The target is a helix-hairpin-helix DNA-binding motif class 1 domain-containing protein from Streptosporangiales.

Target sequence: MTIHITGKVRDPGVLALPIGSRVVDAITAAGGIKKGADPGPLNLARRLVDGEQIIVGLPPPPGSHPITAPATTNILSLNSATPDQLEQLPGVGEVLAQRIIEYRDTHGGFQSVEQLREVSGIGERKYAEIKDKVSP

Starting antibody Fv, with heavy and light chains each numbered sequentially: VH: EVQLVQSGAEVKKPGSSVKVSCKASGYTFTDYAMSWVRQAPGQGLEWMGEIIIISGITYYAQKFQGRVTITADESTSTAYMELSSLRSEDTAVYYCARVDVFIRVIDYWGQGTLVTVSS VL: NFMLTQPHSVSESPGKTVTISCTRSSGSIEDYGVQWYQQRPGSAPTTVIYRDDIRHSGVPDRFSGSIDSSSNSASLTISGLKTEDEADYYCQSGKPQPGEYVFGGGTKLTVL

Co-folded model of the target and the binder:
């Protein structure tokens, strides 16, 4: 199958992939995301459609912001935040929120904000945008 | 904590096959890829191939194409590497290594499995 | 297809600074991220630096990585050298497709 991958990947272009390939396989063939980049909301498990275009780093869909978000506190605990709360951070979508939670669960919690750099999909730019909005 | 626990050492005859297992724990197995890297005695690291766990898509180094098969079992969180038509130069320590699929980096290594090929 | 060339060995005294080079034979060192792995005798490798200059969790800040585009090379620098840093160090770059996932030959660091 043939697809087009572009945006915040290292090697954008037209890819020849096996039939049944998923979004993760397109990212792998494109060499991963760019250094310091934010992949945005991607479903890694989604099966690819022949001839489609994948744009890495698209903004979240309109209306993804929770209506009930608290107005008074902007510091979010990495160790206690829900997936929905993590998605309130700039540039953090469903996939990245789950990766933050997985990192938290596999490392016994965050011990510093700087550990966000080790979470897949958090580059230097995204780290700079969120580091002051979170705490352990 | 992330752990990759490999099967025990093996002694094989030339012409046979070996299948090394790598059991993962402490993370969501399907969110990552698994690479296999070997090291002959006194030598450097050599990449053999990789499986993207959720898709089952595999990549192999050209040197091993046709001799290596990498698989995974999601229900047991276990990856496998099988090397066929073994020769004495296949004597090495074989490592599994977890790969972050976005940044394409090995972040954790298994303890290694010594495979000795001798008559 | 490209190669990554490292010196066979380097040595330096405790407290000093050592730099290990990793030179790419063809294409640009900037095309893929460069990773660095440490392997102590009898142990599995561990990840030290990834994507040129980012330290893996738990790695001391005396370890740093850099890229020099003019020489088409990457460098691992270890300051404040300790005897526990004595190990083999491997650089790595490339991607699985089209099978260009490449390790350097390794450098034995001796701390005397």
């Amino acid at each position: 199958m043939t697809i087009h991958i572009t945006g915040k990947v290292r090697d954008p272009g037209v890819l020849a992939l096996p039939i049944g390939s998923r979004v993760v396989d397109a990212i792998t063939a494109a060499g991963g995301i760019k250094k310091g980049a934010d992949p945005g909301p991607l479903n890694l498990a989604r099966r690819l459609v022949d001839g489609e275009q994948i744009i890495v780093g698209l903004p979240p869909p309109p209306g993804s912001h929770p209506i009930t978000a608290p107005a008074t506190t902007n510091i979010l605990s990495l160790n206690s935040a829900t997936p929905d709360q993590l998605e309130q951070l700039p540039g953090v979508g469903e996939v990245l929120a789950q990766r933050i939670i997985e990192y938290r669960d596999t490392h016994g919690g965050f011990q510093s904000v700087e550990q966000l750099r080790e979470v897949s999909g958090i580059g230097e730019r995204k780290y700079a945008e969120i580091k002051d909005k979170v705490s352990p | 904590e992330v752990q990759l626990v490999q099967s025990g050492a093996e002694v094989k005859k030339p012409g046979s096959s070996v299948k090394v297992s790598c059991k993962a724990s402490g993370y969501t197995f399907t969110d990552y890829a698994m690479s296999w890297v070997r090291q002959a005695p006194g030598q450097g690291l050599e990449w053999m191939g990789e499986i993207i766990i959720i898709s089952g898509i595999t990549y192999y180094a050209q040197k091993f194409q046709g001799r290596v098969t990498i698989t995974a079992d999601e229900s047991t969180s276990t990856a496998y590497m099988e090397l066929s038509s073994l020769r004495s130069e296949d004597t090495a320590v074989y490592y599994c290594a977890r790969v972050d699929v976005f940044i394409r980096v090995i972040d954790y290594w298994g303890q290694g499995t010594l495979v000795t090929v001798s008559s | 297809n490209f190669m990554l060339t490292q010196p066979h060995s380097v040595s330096e005294s405790p407290g000093k600074t050592v730099t290990i080079s990793c030179t790419r034979s063809s294409g640009s060192i900037e095309d893929y991220g460069v990773q660095w792995y440490q392997q102590r005798p009898g142990s599995a490798p561990t990840t030290v630096i990834y994507r040129d200059d980012i330290r893996h969790s738990g790695v001391p800040d005396r370890f740093s990585g850099s890229i020099d585009s003019s020489s088409n090379s990457a460098s691992l620098t270890i300051s404040g050298l300790k005897t526990e840093d004595e190990a083999d160090y491997y650089c790595q770059s490339g991607k699985p497709q089209p099978g260009e996932y490449v390790f350097g030959g390794g450098t034995k660091l001796t701390v005397l």

All structures and binding outcomes here are computed predictions, with no measurements behind them.

Round 1 makes the substitution heavy S55Y, which is predicted to be strongly deleterious. In CDR-H2, the serine lies against target R22 and hydrogen-bonds to target D25. The tyrosine variant has no reliable pose, so it is only an inference that the ring is too large for this spot.

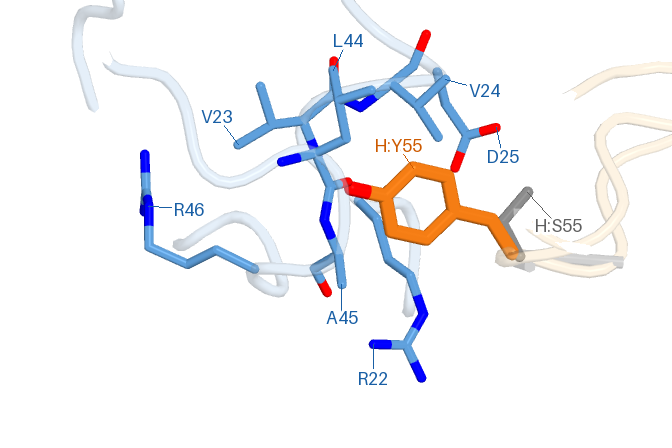
Heavy S55Y overlaid on the earlier pose, with the old side chain gray, the new one orange, and target residues including R22 and D25 blue. The close-ups each come from a single predicted structure, whose polar contacts are dashed; the description keeps to bonds found in a majority of the models.

In round 2, heavy V101E is predicted to be severely deleterious. This CDR-H3 valine makes a hydrophobic contact with target V24. The variant cannot be placed with confidence, but burying a charge against a nonpolar side chain is a plausible cost.

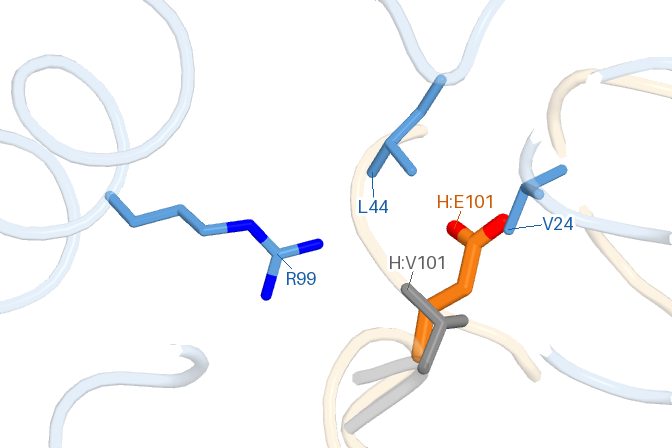
Heavy V101E overlaid on the earlier pose, near target V24 and L44.

Round 3 tries heavy F102L, which is predicted to be beneficial and becomes the baseline. The phenylalanine touches target I27, I33, P39 and L44. Leucine keeps the L44 contact and the backbone-to-backbone hydrogen bond with target I33, while light P96 gains a contact with target T28. The smaller side chain may sit more comfortably in this hydrophobic patch, although the contacts alone do not explain the gain.

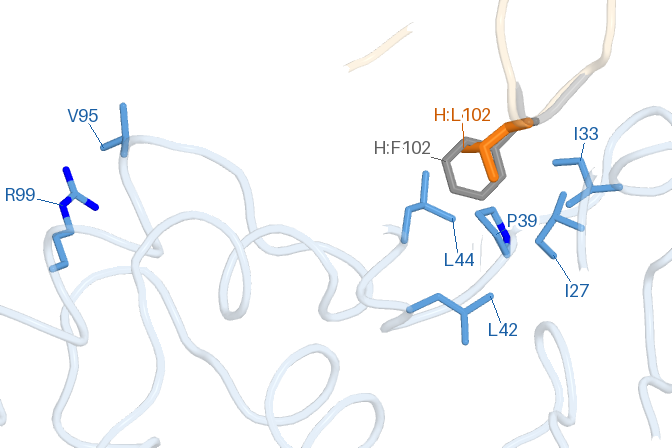
Heavy F102L among target I27, I33, P39 and L44.

Heavy V101G, in round 4, is predicted to be strongly deleterious. Where valine rests on target V24, glycine only grazes V24, I27 and T28, and it may also loosen the loop. Together with the glutamate result, this suggests that the position needs nonpolar bulk.

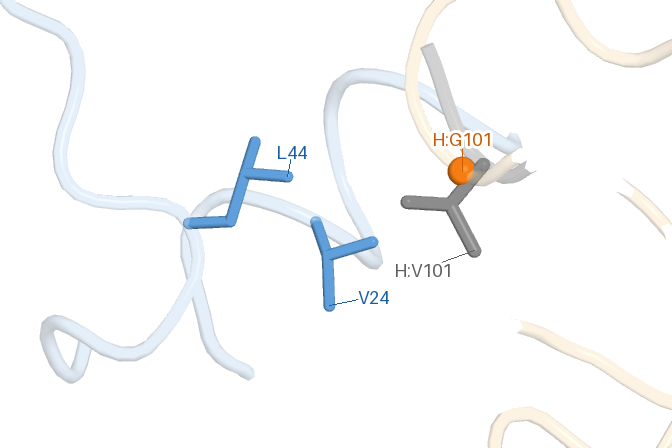
Heavy V101G beside target V24 and L44.

For round 5, heavy I54D, the prediction is sharply deleterious. The CDR-H2 isoleucine lies against target R22 and A45, and the aspartate variant yields no dependable pose. An acid might seem a natural partner for that arginine, but nonpolar packing appears to matter more.

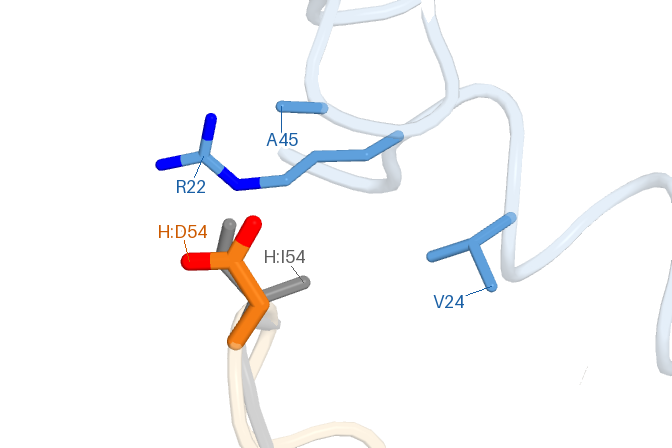
Heavy I54D overlaid on the earlier pose, near target R22, V24 and A45.

Round 6 introduces light R51Q, which is predicted to be beneficial and is carried forward. The CDR-L2 arginine hydrogen-bonds to the backbone of target I33 and K34, but holds its positive charge close to target R10. Glutamine gives up those bonds and rests against target K35. Relief of charge repulsion probably outweighs the loss.

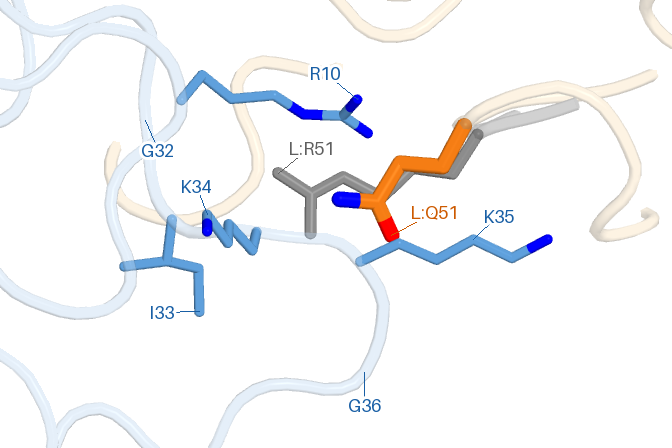
Light R51Q near target R10, I33, K34 and K35.

In round 7, light P96S is predicted to be neutral, so the baseline stands. The CDR-L3 proline touches target T28, whereas serine touches target D11. New polar contacts elsewhere, including a salt bridge from light D52 to target K35, bring no net advantage.

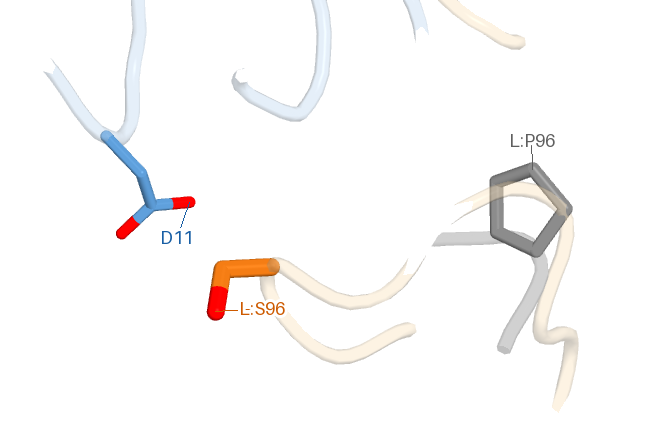
Light P96S near target D11, with the old binder overlaid on the new pose.

Round 8 tests light P96A, also predicted to be neutral and not retained. Alanine only brushes target D11 and A29, and the pose shifts. Light K95 loses its contacts with target A29 and G31, while heavy I54 and I57 pick up target R22 and S21, respectively. Both substitutions at light 96 suggest that the proline's contact with target T28 is dispensable.

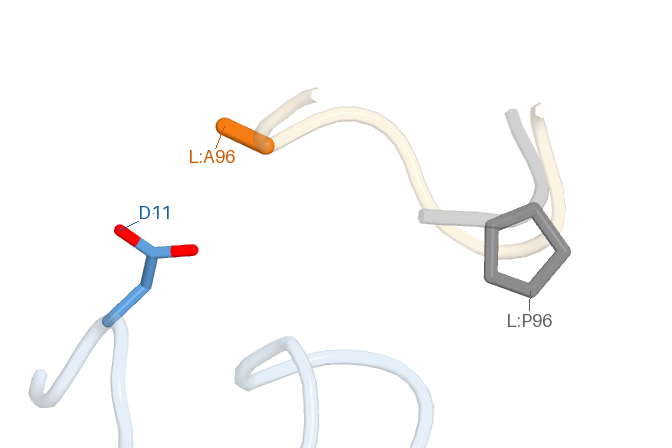
Light P96A near target D11, with the old binder overlaid on the new pose.

The substitution in round 9, light D53W, is predicted to be deleterious. The CDR-L2 aspartate forms a salt bridge with target K35. Tryptophan still reaches that lysine, but packing is apparently a poor replacement for the charge pairing.

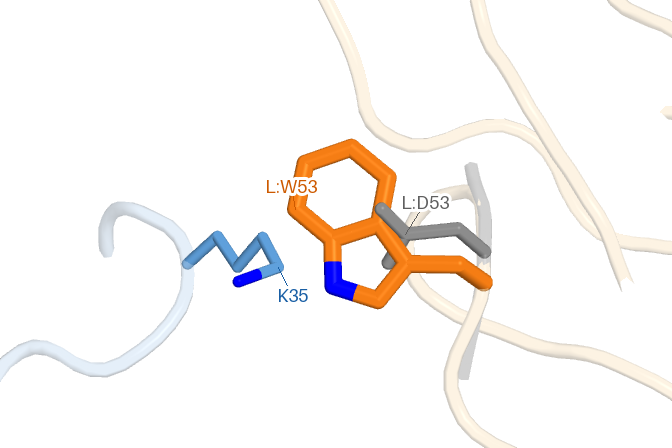
Light D53W beside target K35.

Round 10 makes heavy R104Y, with a strongly deleterious predicted effect. The CDR-H3 arginine lies across target T28 and G32, and tyrosine keeps only T28. Heavy S55 also stops packing against target R22, and light K95 lets go of target A29 and G31. A long, flexible side chain may follow this surface better than a rigid ring.

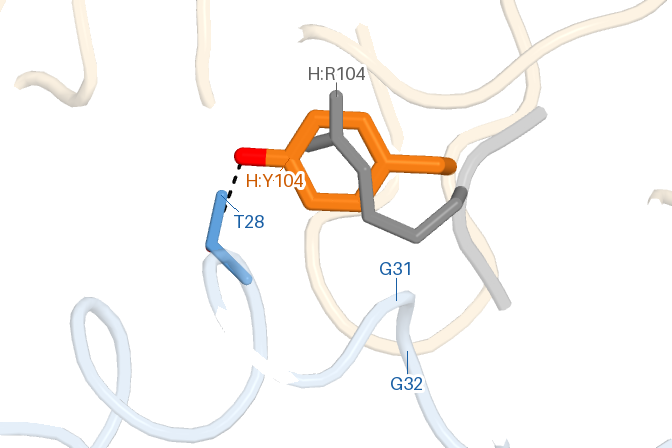
Heavy R104Y near target T28, G31 and G32.

Round 11 combines heavy I57N and heavy L102I; the pair is predicted to be neutral, and neither is kept. Asparagine preserves the contacts with target P18 and D25 and adds hydrogen bonds to target S21 and D25. Isoleucine at heavy 102 retains target I33 and L44, backbone bond included, but loses I27. Light K95 also loses its bonds to target D11 and A29. Gains and losses may cancel, though neither substitution can be judged alone.

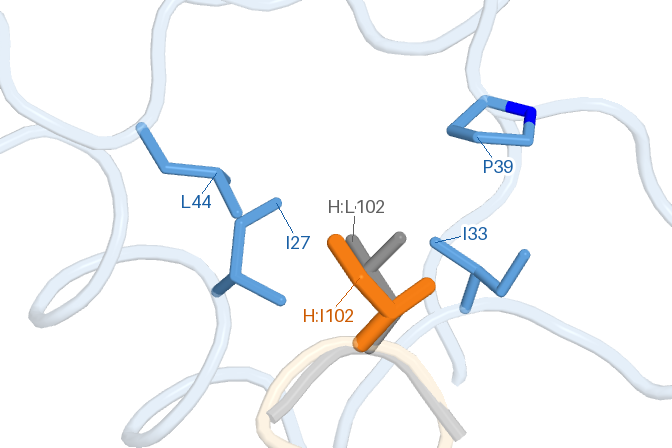
Heavy L102I among target I27, I33, P39 and L44.

Round 12 pairs heavy I52T with light G99P, and together they are predicted to be beneficial. Both enter the baseline. Threonine in CDR-H2 keeps target V24 but gives up T28, which the new CDR-L3 proline touches where glycine had no lasting contact. The backbones of light D31 and Q51 gain hydrogen bonds to target R10 and K35, respectively, while light K95 disengages. The proline may stiffen its loop as it takes over the contact, but the credit belongs to the pair.

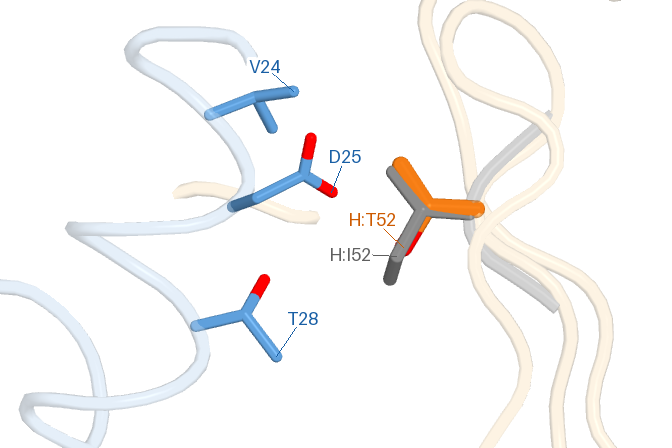
Heavy I52T near target V24, D25 and T28.

Light D31K, in round 13, is predicted to be neutral and leaves the baseline unchanged. This CDR-L1 position trades a backbone hydrogen bond to target R10 for a salt bridge with target D11, while light Q97 loses its own hydrogen bond to D11. The charge reversal seems to exchange polar contacts of similar worth.

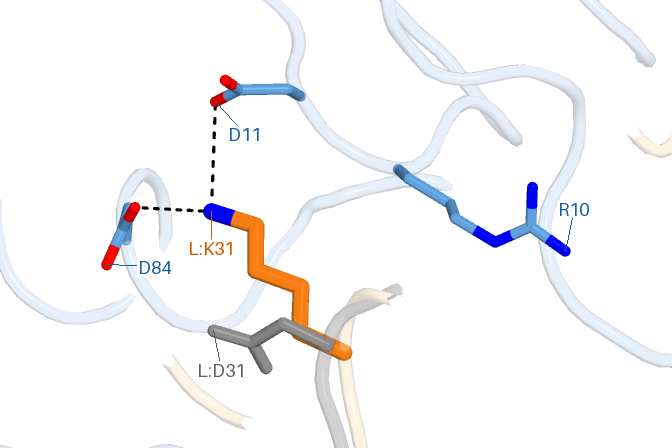
Light D31K near target R10 and D11, with the old binder overlaid on the new pose.

In round 14, heavy I57P is predicted to be deleterious. Isoleucine spans target P18 and D25, while proline reaches only D25. The lost packing, or proline's constraint on the CDR-H2 backbone, may cost more than light Q97 recovers through new contacts with target A29.

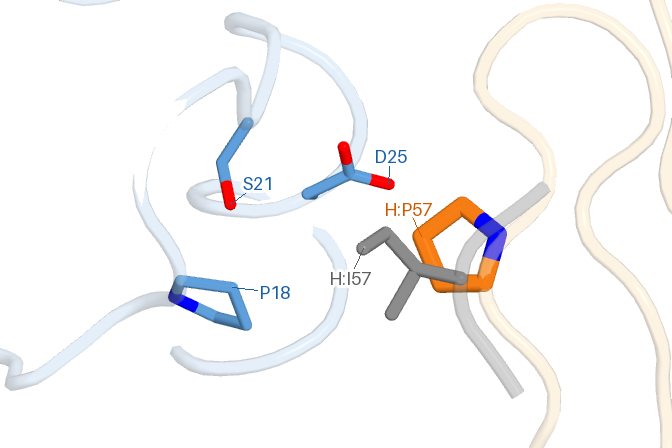
Heavy I57P near target P18, S21 and D25.

Round 15 tries light K95G, which is predicted to be beneficial and joins the baseline. This CDR-L3 lysine pairs with target D11 in the starting design, but by now has no stable partner on the target. Glycine hydrogen-bonds through its backbone to target R10, light Y32 settles against R10, and light P98 meets target A29 and G31. Some other contacts lapse, including the light D31 bond to R10. Removing an idle positive side chain plausibly lets the loop settle near the target's arginine.

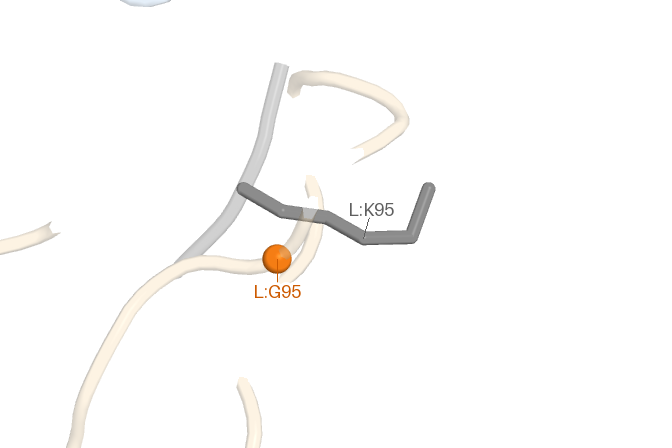
Light K95G with the old binder overlaid on the new pose and no target residue near enough to draw.

Round 16 makes light P99N, and the prediction is strongly deleterious. Both residues touch target T28, but with asparagine, light G95 loses its bond to target R10 and light P98 leaves target A29. Light Y32 swaps its packing against R10 for a backbone hydrogen bond. The proline probably holds the loop in a shape that its neighbours depend on.

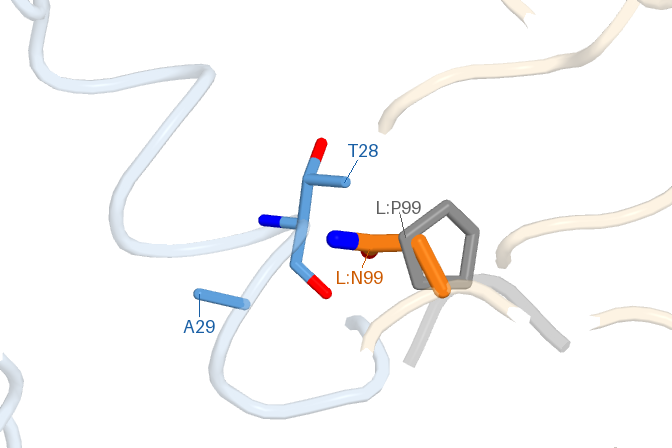
Light P99N beside target T28 and A29.

In round 17, heavy Y59F is predicted to be neutral and is not adopted. Either CDR-H2 ring rests on target T28, so the hydroxyl appears unnecessary. Added contacts from heavy T52 to target D25 and from heavy I57 to target S21 make no evident difference.

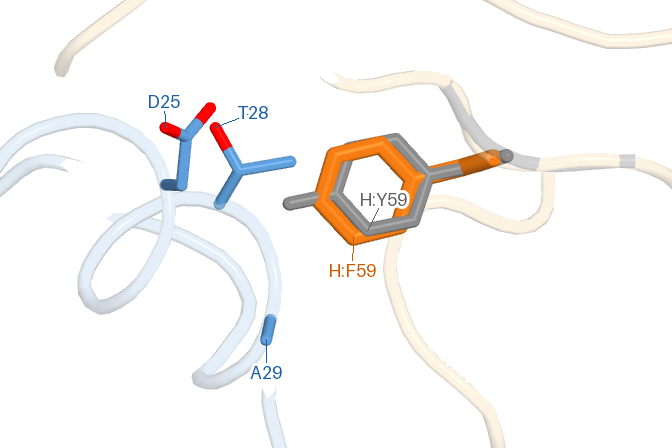
Heavy Y59F near target D25, T28 and A29, with the old binder overlaid on the new pose.

The best design is the baseline from round 15, carrying heavy I52T and F102L with light R51Q, K95G and G99P. It is predicted to be a large improvement on the start, and its interface is modelled with confidence.

Its sequence: VH: EVQLVQSGAEVKKPGSSVKVSCKASGYTFTDYAMSWVRQAPGQGLEWMGEITIISGITYYAQKFQGRVTITADESTSTAYMELSSLRSEDTAVYYCARVDVLIRVIDYWGQGTLVTVSS VL: NFMLTQPHSVSESPGKTVTISCTRSSGSIEDYGVQWYQQRPGSAPTTVIYQDDIRHSGVPDRFSGSIDSSSNSASLTISGLKTEDEADYYCQSGGPQPPEYVFGGGTKLTVL

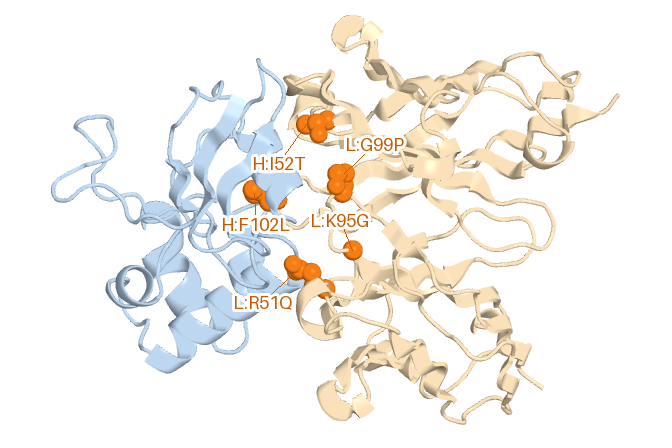
The whole final complex, with the target pale blue, the binder pale orange, and side chains that differ from the start as orange spheres.

The predictions favor a heavy chain that covers the target's nonpolar surface with medium-sized aliphatic side chains: heavy V101 on target V24, heavy I54 on target R22 and A45, and heavy L102 on target I33, P39 and L44, with its backbone bonded to I33. Around these, they favor a small hydrogen-bonding residue at heavy 55 for target D25, a side chain at heavy 57 that reaches target P18, and arginine at heavy 104 across target T28 and G32. Tyrosine and phenylalanine serve about equally at heavy 59.

On the light chain, which faces the basic target residues R10 and K35, they favor neutral glutamine at 51, an acid at 53, and a CDR-L3 with proline at 99 and, in that setting, glycine at 95. Light 31 and 96 tolerate the changes tried. The predictions argue against acids at heavy 54 and 101, glycine at heavy 101, proline at heavy 57, large rings at heavy 55, heavy 104 and light 53, and positive charge at light 51. An extra hydrogen bond or salt bridge does not by itself signal better predicted binding.